The target is a ubiquitin-like domain from a Rhynchospora protein: MKIFVKTLYGKVLEFESTDTETIAHIKAKVHDKEDIPPDQQRFIFRGVQLQDDMTIADYGIPNESTIILVLRLQGGGPGE

The starting binder is a nanobody: QVQLVESGGGLVQAGGSLRLSCAASGSTVKNTVNGWYRQAPGKQRELVAAIYDDDGTEYADSVKGRFTLSRDNAKNTVYLQMNSLKPEDTAVYYCNVISDDQYWGQGTQVTVSS

Computed backbone of the complex, before any changes:
Amino acid sequence: MKIFVKTLYGKVLEFESTDTETIAHIKAKVHDKEDIPPDQQRFIFRGVQLQDDMTIADYGIPNESTIILVLRLQGGGPGE
Amino acid sequence: QVQLVESGGGLVQAGGSLRLSCAASGSTVKNTVNGWYRQAPGKQRELVAAIYDDDGTEYADSVKGRFTLSRDNAKNTVYLQMNSLKPEDTAVYYCNVISDDQYWGQGTQVTVSS
């Protein structure tokens, strides 16, 4: 399945994914492409913040959906 | 269609206060992600404060303790209370709402004189 991540700058990133892929893993893919650390990434889908340990299936995200990337403000402590 | 209208900006002396408002129509602010961003001349737009769908908030280190984000779901409006303003807070302030897409207002100018 295909997932899009749209940045605040309007850039759209395309990823091949599966419904069992975790949100954390998608953030790692964004890190590989954009050099944004995963702990600074917040994913928003349909107005809801996505949690790292959940999957695409857990949120019922359809094929070809767009996730909005919001950057977390600085000072990112581990895991919080 | 979604529209966001910022207001409450202006000229203020350092140490002063302003309250920015962002009135939304065509979308609700309740249980969505809302943010205030600012852009100074020659700089990129930066996140100042955000409130998330669970009512959790986040502030830039440069504004913590001085700025307070709130929302009034009955008025469909998001506020930014800015206290102890500094000249470096001078910027155009934009609100946004993130739901099915991201939506932006036109911006309101805040100028803090020394």

The site is the target's sheet face and adjoining loops, where Leu8, Ile44, Ile68 and Val70 form a hydrophobic patch rimmed by Lys6, Arg42 and Arg72. The nanobody meets the patch with Val33 of CDR1, framework Tyr37 and Ile98 of CDR3, while CDR2 faces the arginines. Numbering runs sequentially along each chain, with no antibody scheme. All structures and binding outcomes here are computed, and none has been tested experimentally. Each candidate is built on the best design so far, which I call the template.

The first candidate is Glu58Tyr in CDR2, where the glutamate forms salt bridges with target Arg42 and Arg72 and hydrogen-bonds to the Leu73 backbone. Its predicted affinity sinks below the template's. The variant has no reliable placement, plausibly because a neutral ring cannot replace those charge pairs.

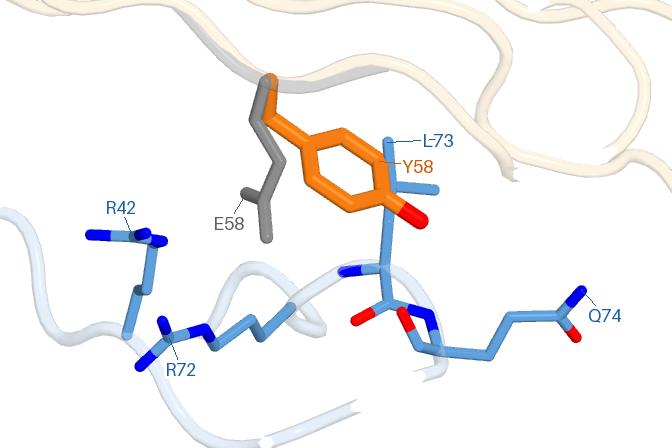
Glu58Tyr laid onto the template's pose, with the old side chain gray, the new one orange, and target Arg42, Arg72, Leu73 and Gln74 blue. Only one of the repeated predictions is pictured each time, with dashes for its possible hydrogen bonds; the discussion ignores those that don't recur across predictions.

Thr32Asn+Gly56Glu changes a CDR1 threonine that grazes target Gly47 and a CDR2 glycine with no lasting contact. Against the template, it wins on predicted affinity. Asn32 still only grazes Gly47, but Glu56 gains a salt bridge to target Arg42. That is the likelier cause, although the swaps are not tested separately. Both enter the template.

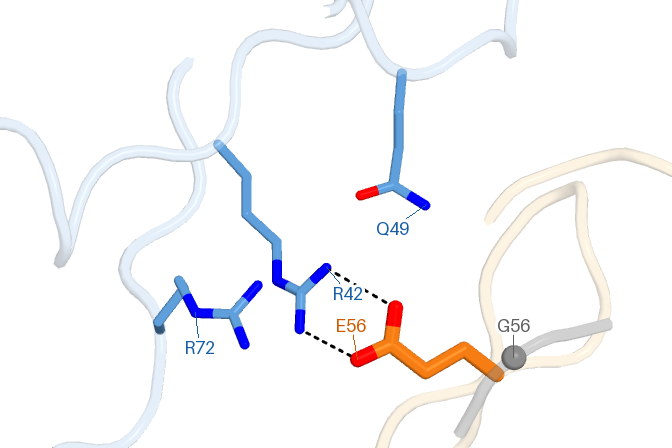
Gly56Glu beside target Arg42, Gln49 and Arg72.

Lys30Ser replaces a CDR1 lysine that has no steady contact with the target. It is predicted to bind about as well as the template. The serine finds no partner either, and Lys30 stays.

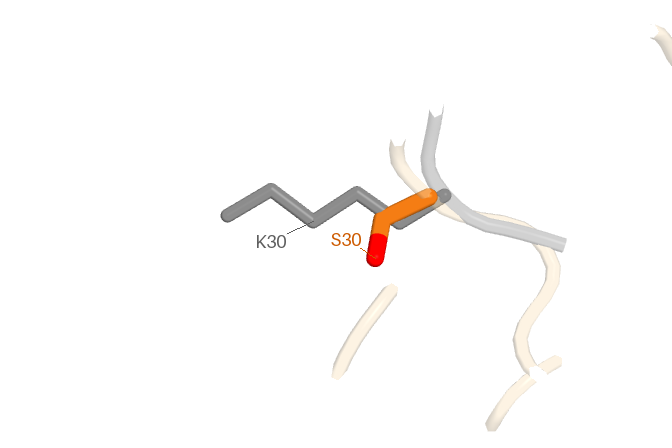
Lys30Ser, with no target residue near enough to draw.

Gln102Asn shortens a CDR3 residue that lies against target Leu8 and hydrogen-bonds to the Thr7 backbone. Computed affinity rises above the template's. Asn102 gives up that bond but stays against Leu8, and binder Trp104 gains a hydrogen bond to the Leu8 backbone. Perhaps the shorter amide lets this target loop settle closer. The swap is carried forward.

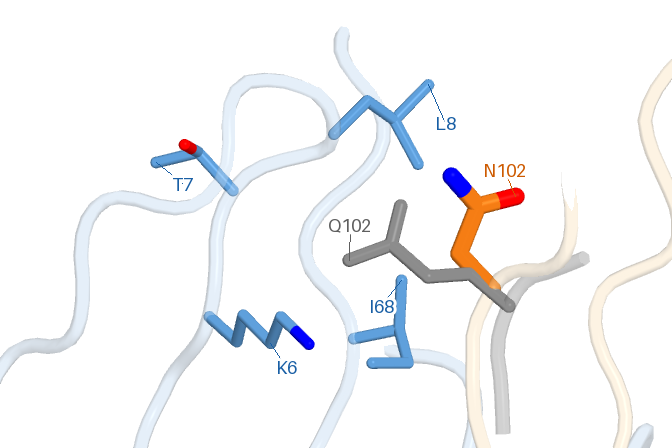
Gln102Asn among target Lys6, Thr7, Leu8 and Ile68.

Thr57Ile alters a CDR2 residue with no consistent target partner. It loses to the template on predicted affinity. Ile57 has no partner either, and binder Asn102 even gains a hydrogen bond to the target's Leu8 backbone, so the contacts do not explain the loss.

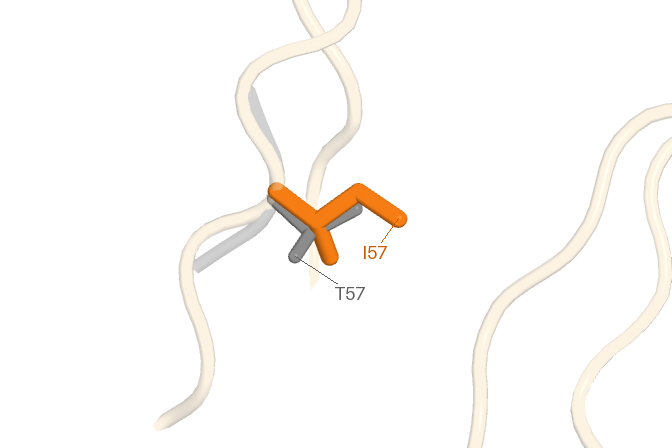
Thr57Ile, with no target residue within drawing range.

Asp53Glu+Asn102Lys changes two loops. Asp53 in CDR2 rests on target Val48 and hydrogen-bonds to both backbone and side chain of Gln49, while binder Asn102 touches target Leu8. The pair is predicted to bind far worse than the template, and no dependable pose emerges. The longer acid may fit poorly, or the lysine may be repelled by target Lys6, but I cannot separate the two.

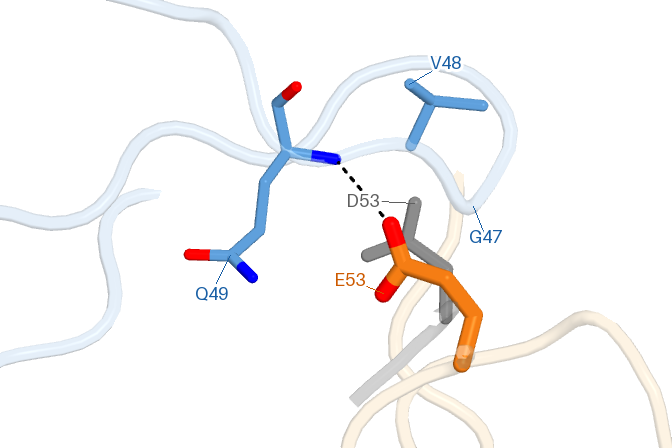
Asp53Glu beside target Gly47, Val48 and Gln49.

Lys30Ser comes up again, now on the template carrying Asn102, with the lysine still free of the target. Predicted affinity stays about level. Ser30 again makes no lasting contact, suggesting that this position contributes little, and the template is unchanged.

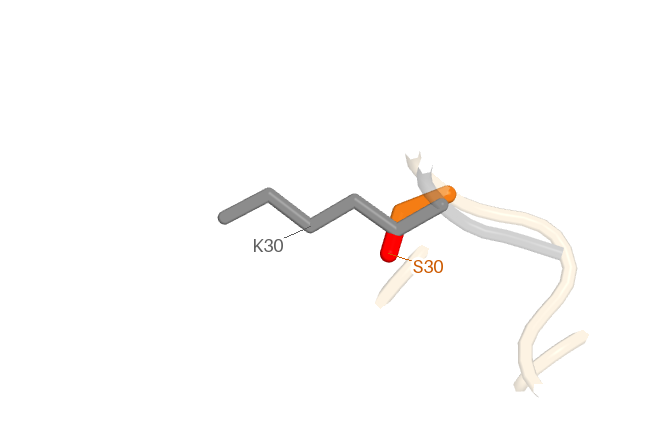
Lys30Ser, too far from the target for any of its residues to appear.

Tyr52Trp enlarges a CDR2 ring that lies against target Arg42 and Gln49 and hydrogen-bonds to the arginine. Against the template, it loses on modelled affinity. Tryptophan keeps both packing partners and reaches target Val70, but the bond to Arg42 goes, as does binder Asp53's bond to the Gln49 backbone. The extra bulk seems to disturb the polar contacts around it.

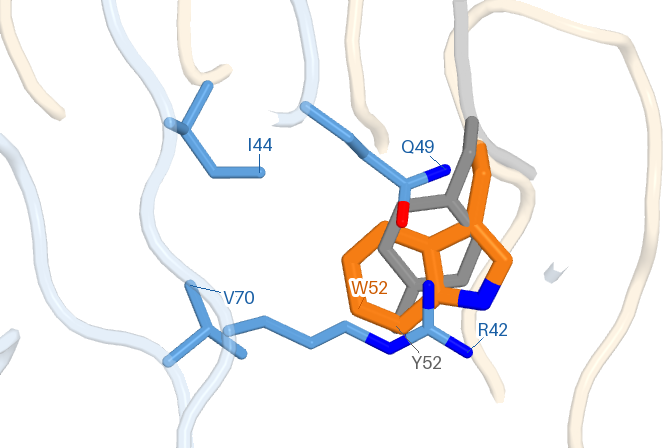
Tyr52Trp with target Arg42, Ile44, Gln49 and Val70.

Ile98Phe changes the CDR3 residue seated on target Leu8, Ile44 and Ile68. It is expected to bind far worse than the template. No convincing complex is found, and I suspect the rigid ring is too large for the space over the patch, hydrophobic though it is.

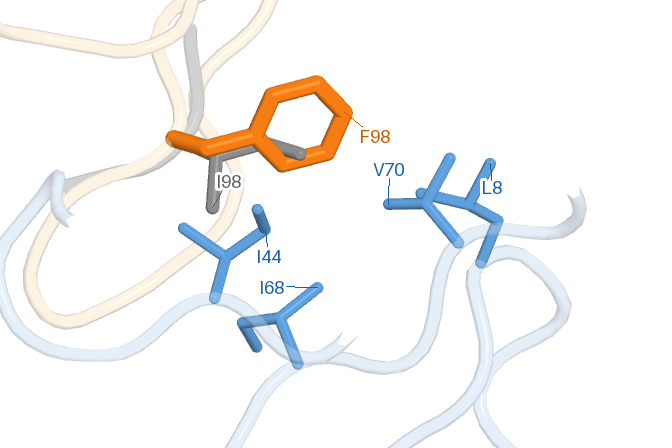
Ile98Phe over target Leu8, Ile44, Ile68 and Val70.

Ile98Phe+Asp101Trp combines that swap with replacement of the CDR3 aspartate that forms a salt bridge to target Lys6. Predicted affinity falls far below the template's, again without a trustworthy pose. Losing the charge pair may hurt, but Ile98Phe alone already causes a large drop, so the tryptophan's share is unknown.

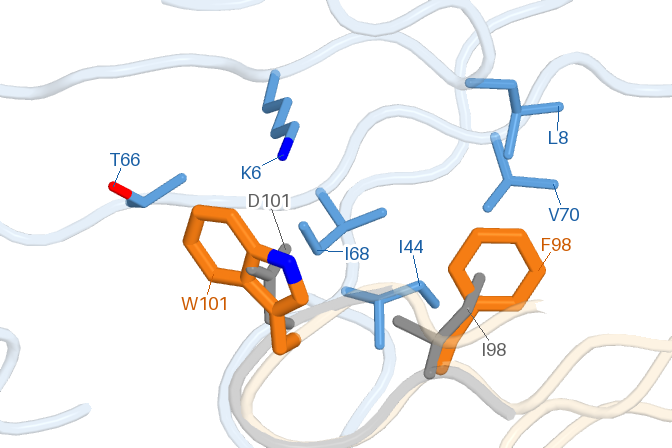
Ile98Phe+Asp101Trp with target Lys6, Leu8, Ile44, Thr66, Ile68 and Val70.

Asn102Tyr puts a ring where the small amide meets target Leu8. It loses to the template on computed affinity. The tyrosine touches target Thr7, Leu8 and Ile68 and bonds to the Leu69 backbone, and binder Gln44 reaches target Tyr9. However, binder Ser99 and Trp104 lose their hydrogen bonds to the backbones of target Gly47 and Leu8. The new contacts apparently do not repay what they displace.

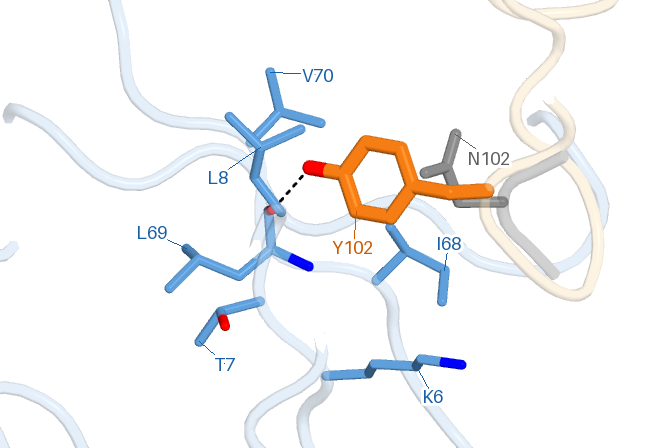
Asn102Tyr among target Lys6, Thr7, Leu8, Ile68, Leu69 and Val70.

Val33Thr trades a methyl for a hydroxyl in the CDR1 residue covering target Ile44. Versus the template, it is predicted to bind worse. Thr33 leaves Ile44 to hydrogen-bond with the target's Gly47 backbone, while binder Asn102 adds contacts with target Ile68 and the Leu8 backbone. Nonpolar cover for Ile44 is probably worth more than a bond whose partners must first shed water.

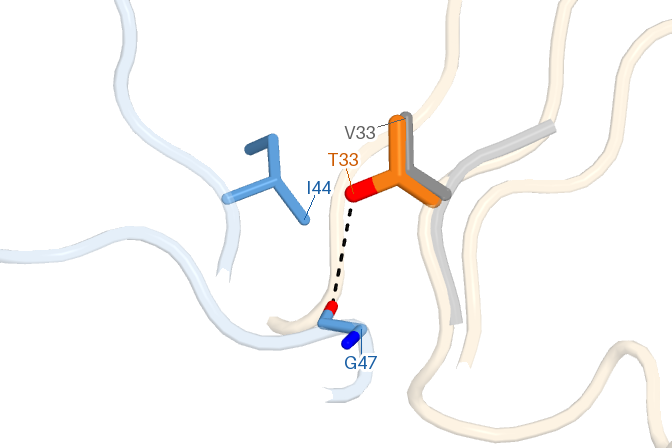
Val33Thr beside target Ile44 and Gly47.

Glu56Lys reverses the charge of a CDR2 residue paired with target Arg42. Modelled affinity drops below the template's. The lysine holds no steady contact, as one would expect of a cation facing arginines, which supports the idea that the Glu56 salt bridge is useful.

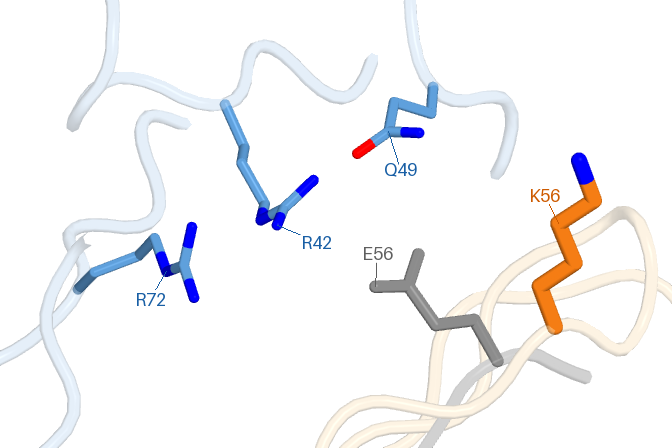
Glu56Lys near target Arg42, Gln49 and Arg72.

Tyr52Ile removes the ring that lies on target Arg42 and Gln49, along with its hydrogen bond to Arg42. Against the template, it loses heavily on predicted affinity and cannot be placed with confidence. Since tryptophan costs less, I infer that this position needs a flat aromatic face, preferably of tyrosine's size.

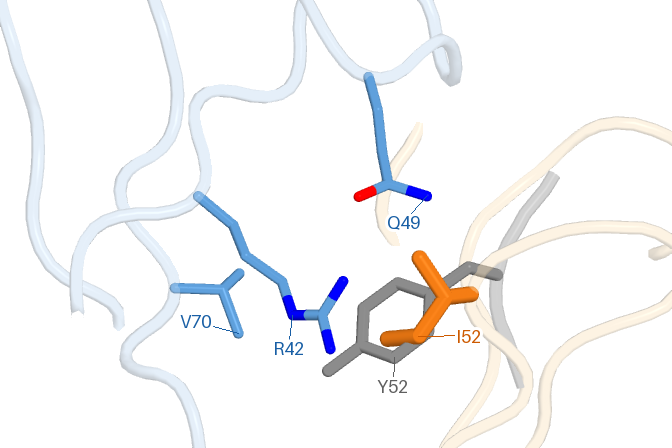
Tyr52Ile laid onto the template's pose, with target Arg42, Gln49 and Val70.

Asn32Ser+Asp53Trp replaces an asparagine that brushes target Arg46 and Gly47 and the aspartate that engages Val48 and Gln49. It is predicted to bind far worse than the template. There is no reliable pose to inspect. Crowding by the tryptophan is my guess, though the serine cannot be cleared.

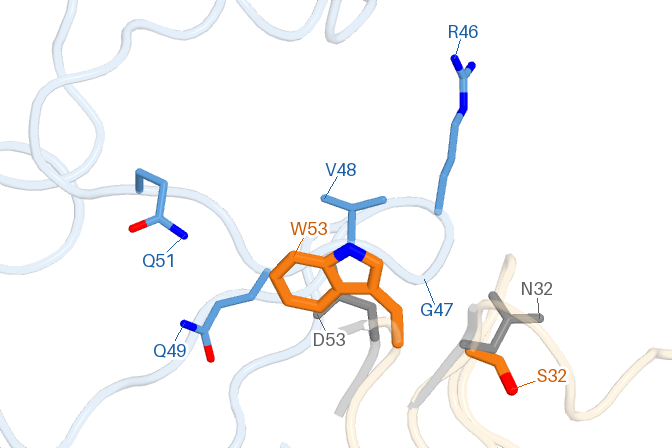
Asn32Ser+Asp53Trp with target Arg46, Gly47, Val48, Gln49 and Gln51.

Ile98Ala puts a methyl in place of the branched CDR3 side chain that sits on target Leu8, Ile44 and Ile68. Computed affinity sinks far below the template's. Alanine only skims target Ile44, Gly47, Ile68 and Val70. Binder Tyr52 and Asp53 each lose a contact with target Gln49, and binder Ser99 loses its backbone bond to Gly47. With both alanine and phenylalanine faring so badly, the patch appears to need something close to isoleucine's size and shape.

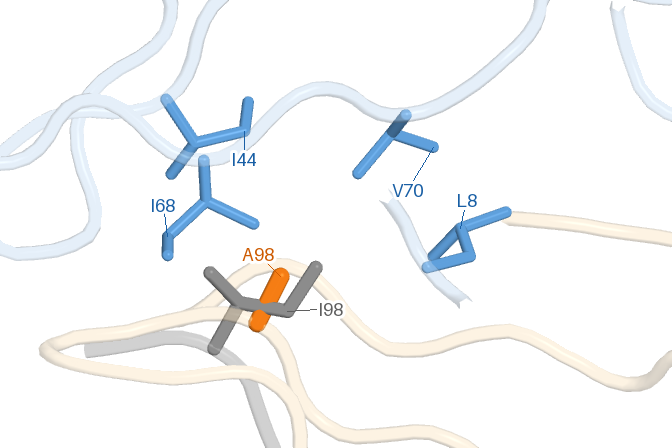
Ile98Ala over target Leu8, Ile44, Ile68 and Val70.

Ser99Asn changes a CDR3 residue whose backbone hydrogen-bonds to the backbones of target Arg46 and Gly47. Against the template, it roughly ties on expected affinity. Asparagine makes the same bonds, presumably because they depend little on the side chain. Ser99 is retained.

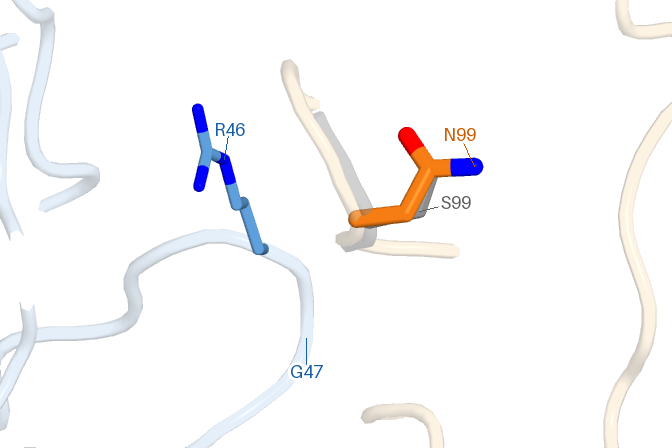
Ser99Asn beside target Arg46 and Gly47.

Asp53Gly removes the side chain from the residue that rests on target Val48 and bonds to Gln49. It is predicted to bind better than the template and is kept. Gly53 has no steady contact and binder Tyr52 comes off target Gln49, but binder Glu56 now hydrogen-bonds to that glutamine. Glycine may relax the loop or spare the cost of partly burying a charge. A cramped position would also fit the poor showing of both pairs with larger residues here.

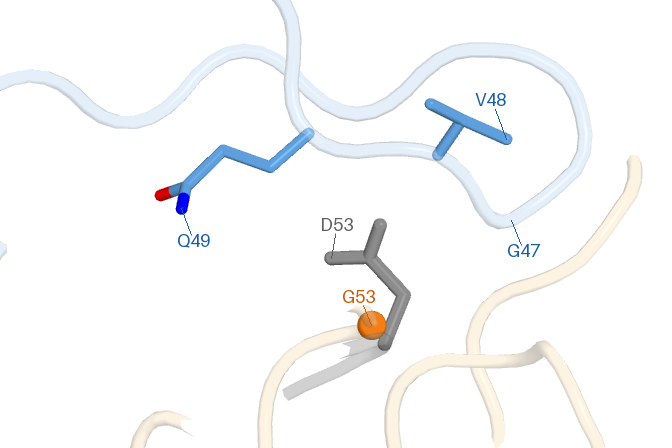
Asp53Gly beside target Gly47, Val48 and Gln49.

The best design overall carries Thr32Asn+Asp53Gly+Gly56Glu+Gln102Asn: QVQLVESGGGLVQAGGSLRLSCAASGSTVKNNVNGWYRQAPGKQRELVAAIYGDDETEYADSVKGRFTLSRDNAKNTVYLQMNSLKPEDTAVYYCNVISDDNYWGQGTQVTVSS

It is predicted to bind far better than the starting nanobody, though confidence in its modelled interface is only moderate.

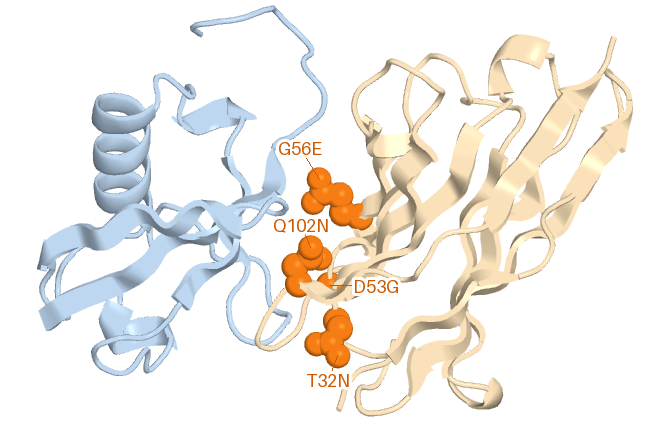
The final complex, with the target pale blue, the binder pale orange, and the side chains that differ from the start as orange spheres.

The predictions favor a binder that covers the hydrophobic patch with closely fitting aliphatic side chains: Ile98 on target Leu8, Ile44 and Ile68, and Val33 on Ile44. On the basic rim they favor a tyrosine at binder position 52 lying against target Arg42, with glutamates at 56 and 58 pairing with the same arginine. Small residues do best nearby, glycine at binder position 53 and asparagine at 102. Binder Ser99 bonds through its backbone to target Arg46 and Gly47 and tolerates asparagine. Binder Tyr37 and Trp104 on target Leu8, binder Leu47 on target Leu73, and binder Asp101 opposite target Lys6 complete the interface, though none is varied alone.

The predictions argue against a ring or a mere methyl at binder position 98, a hydroxyl at 33, a larger or non-aromatic residue at 52, a positive charge at 56, trading the acid at 58 for a ring, and bulk at 102 or, less certainly, at 53. On this surface, extra contacts seem to be worth little when they displace existing hydrogen bonds to the target's backbone.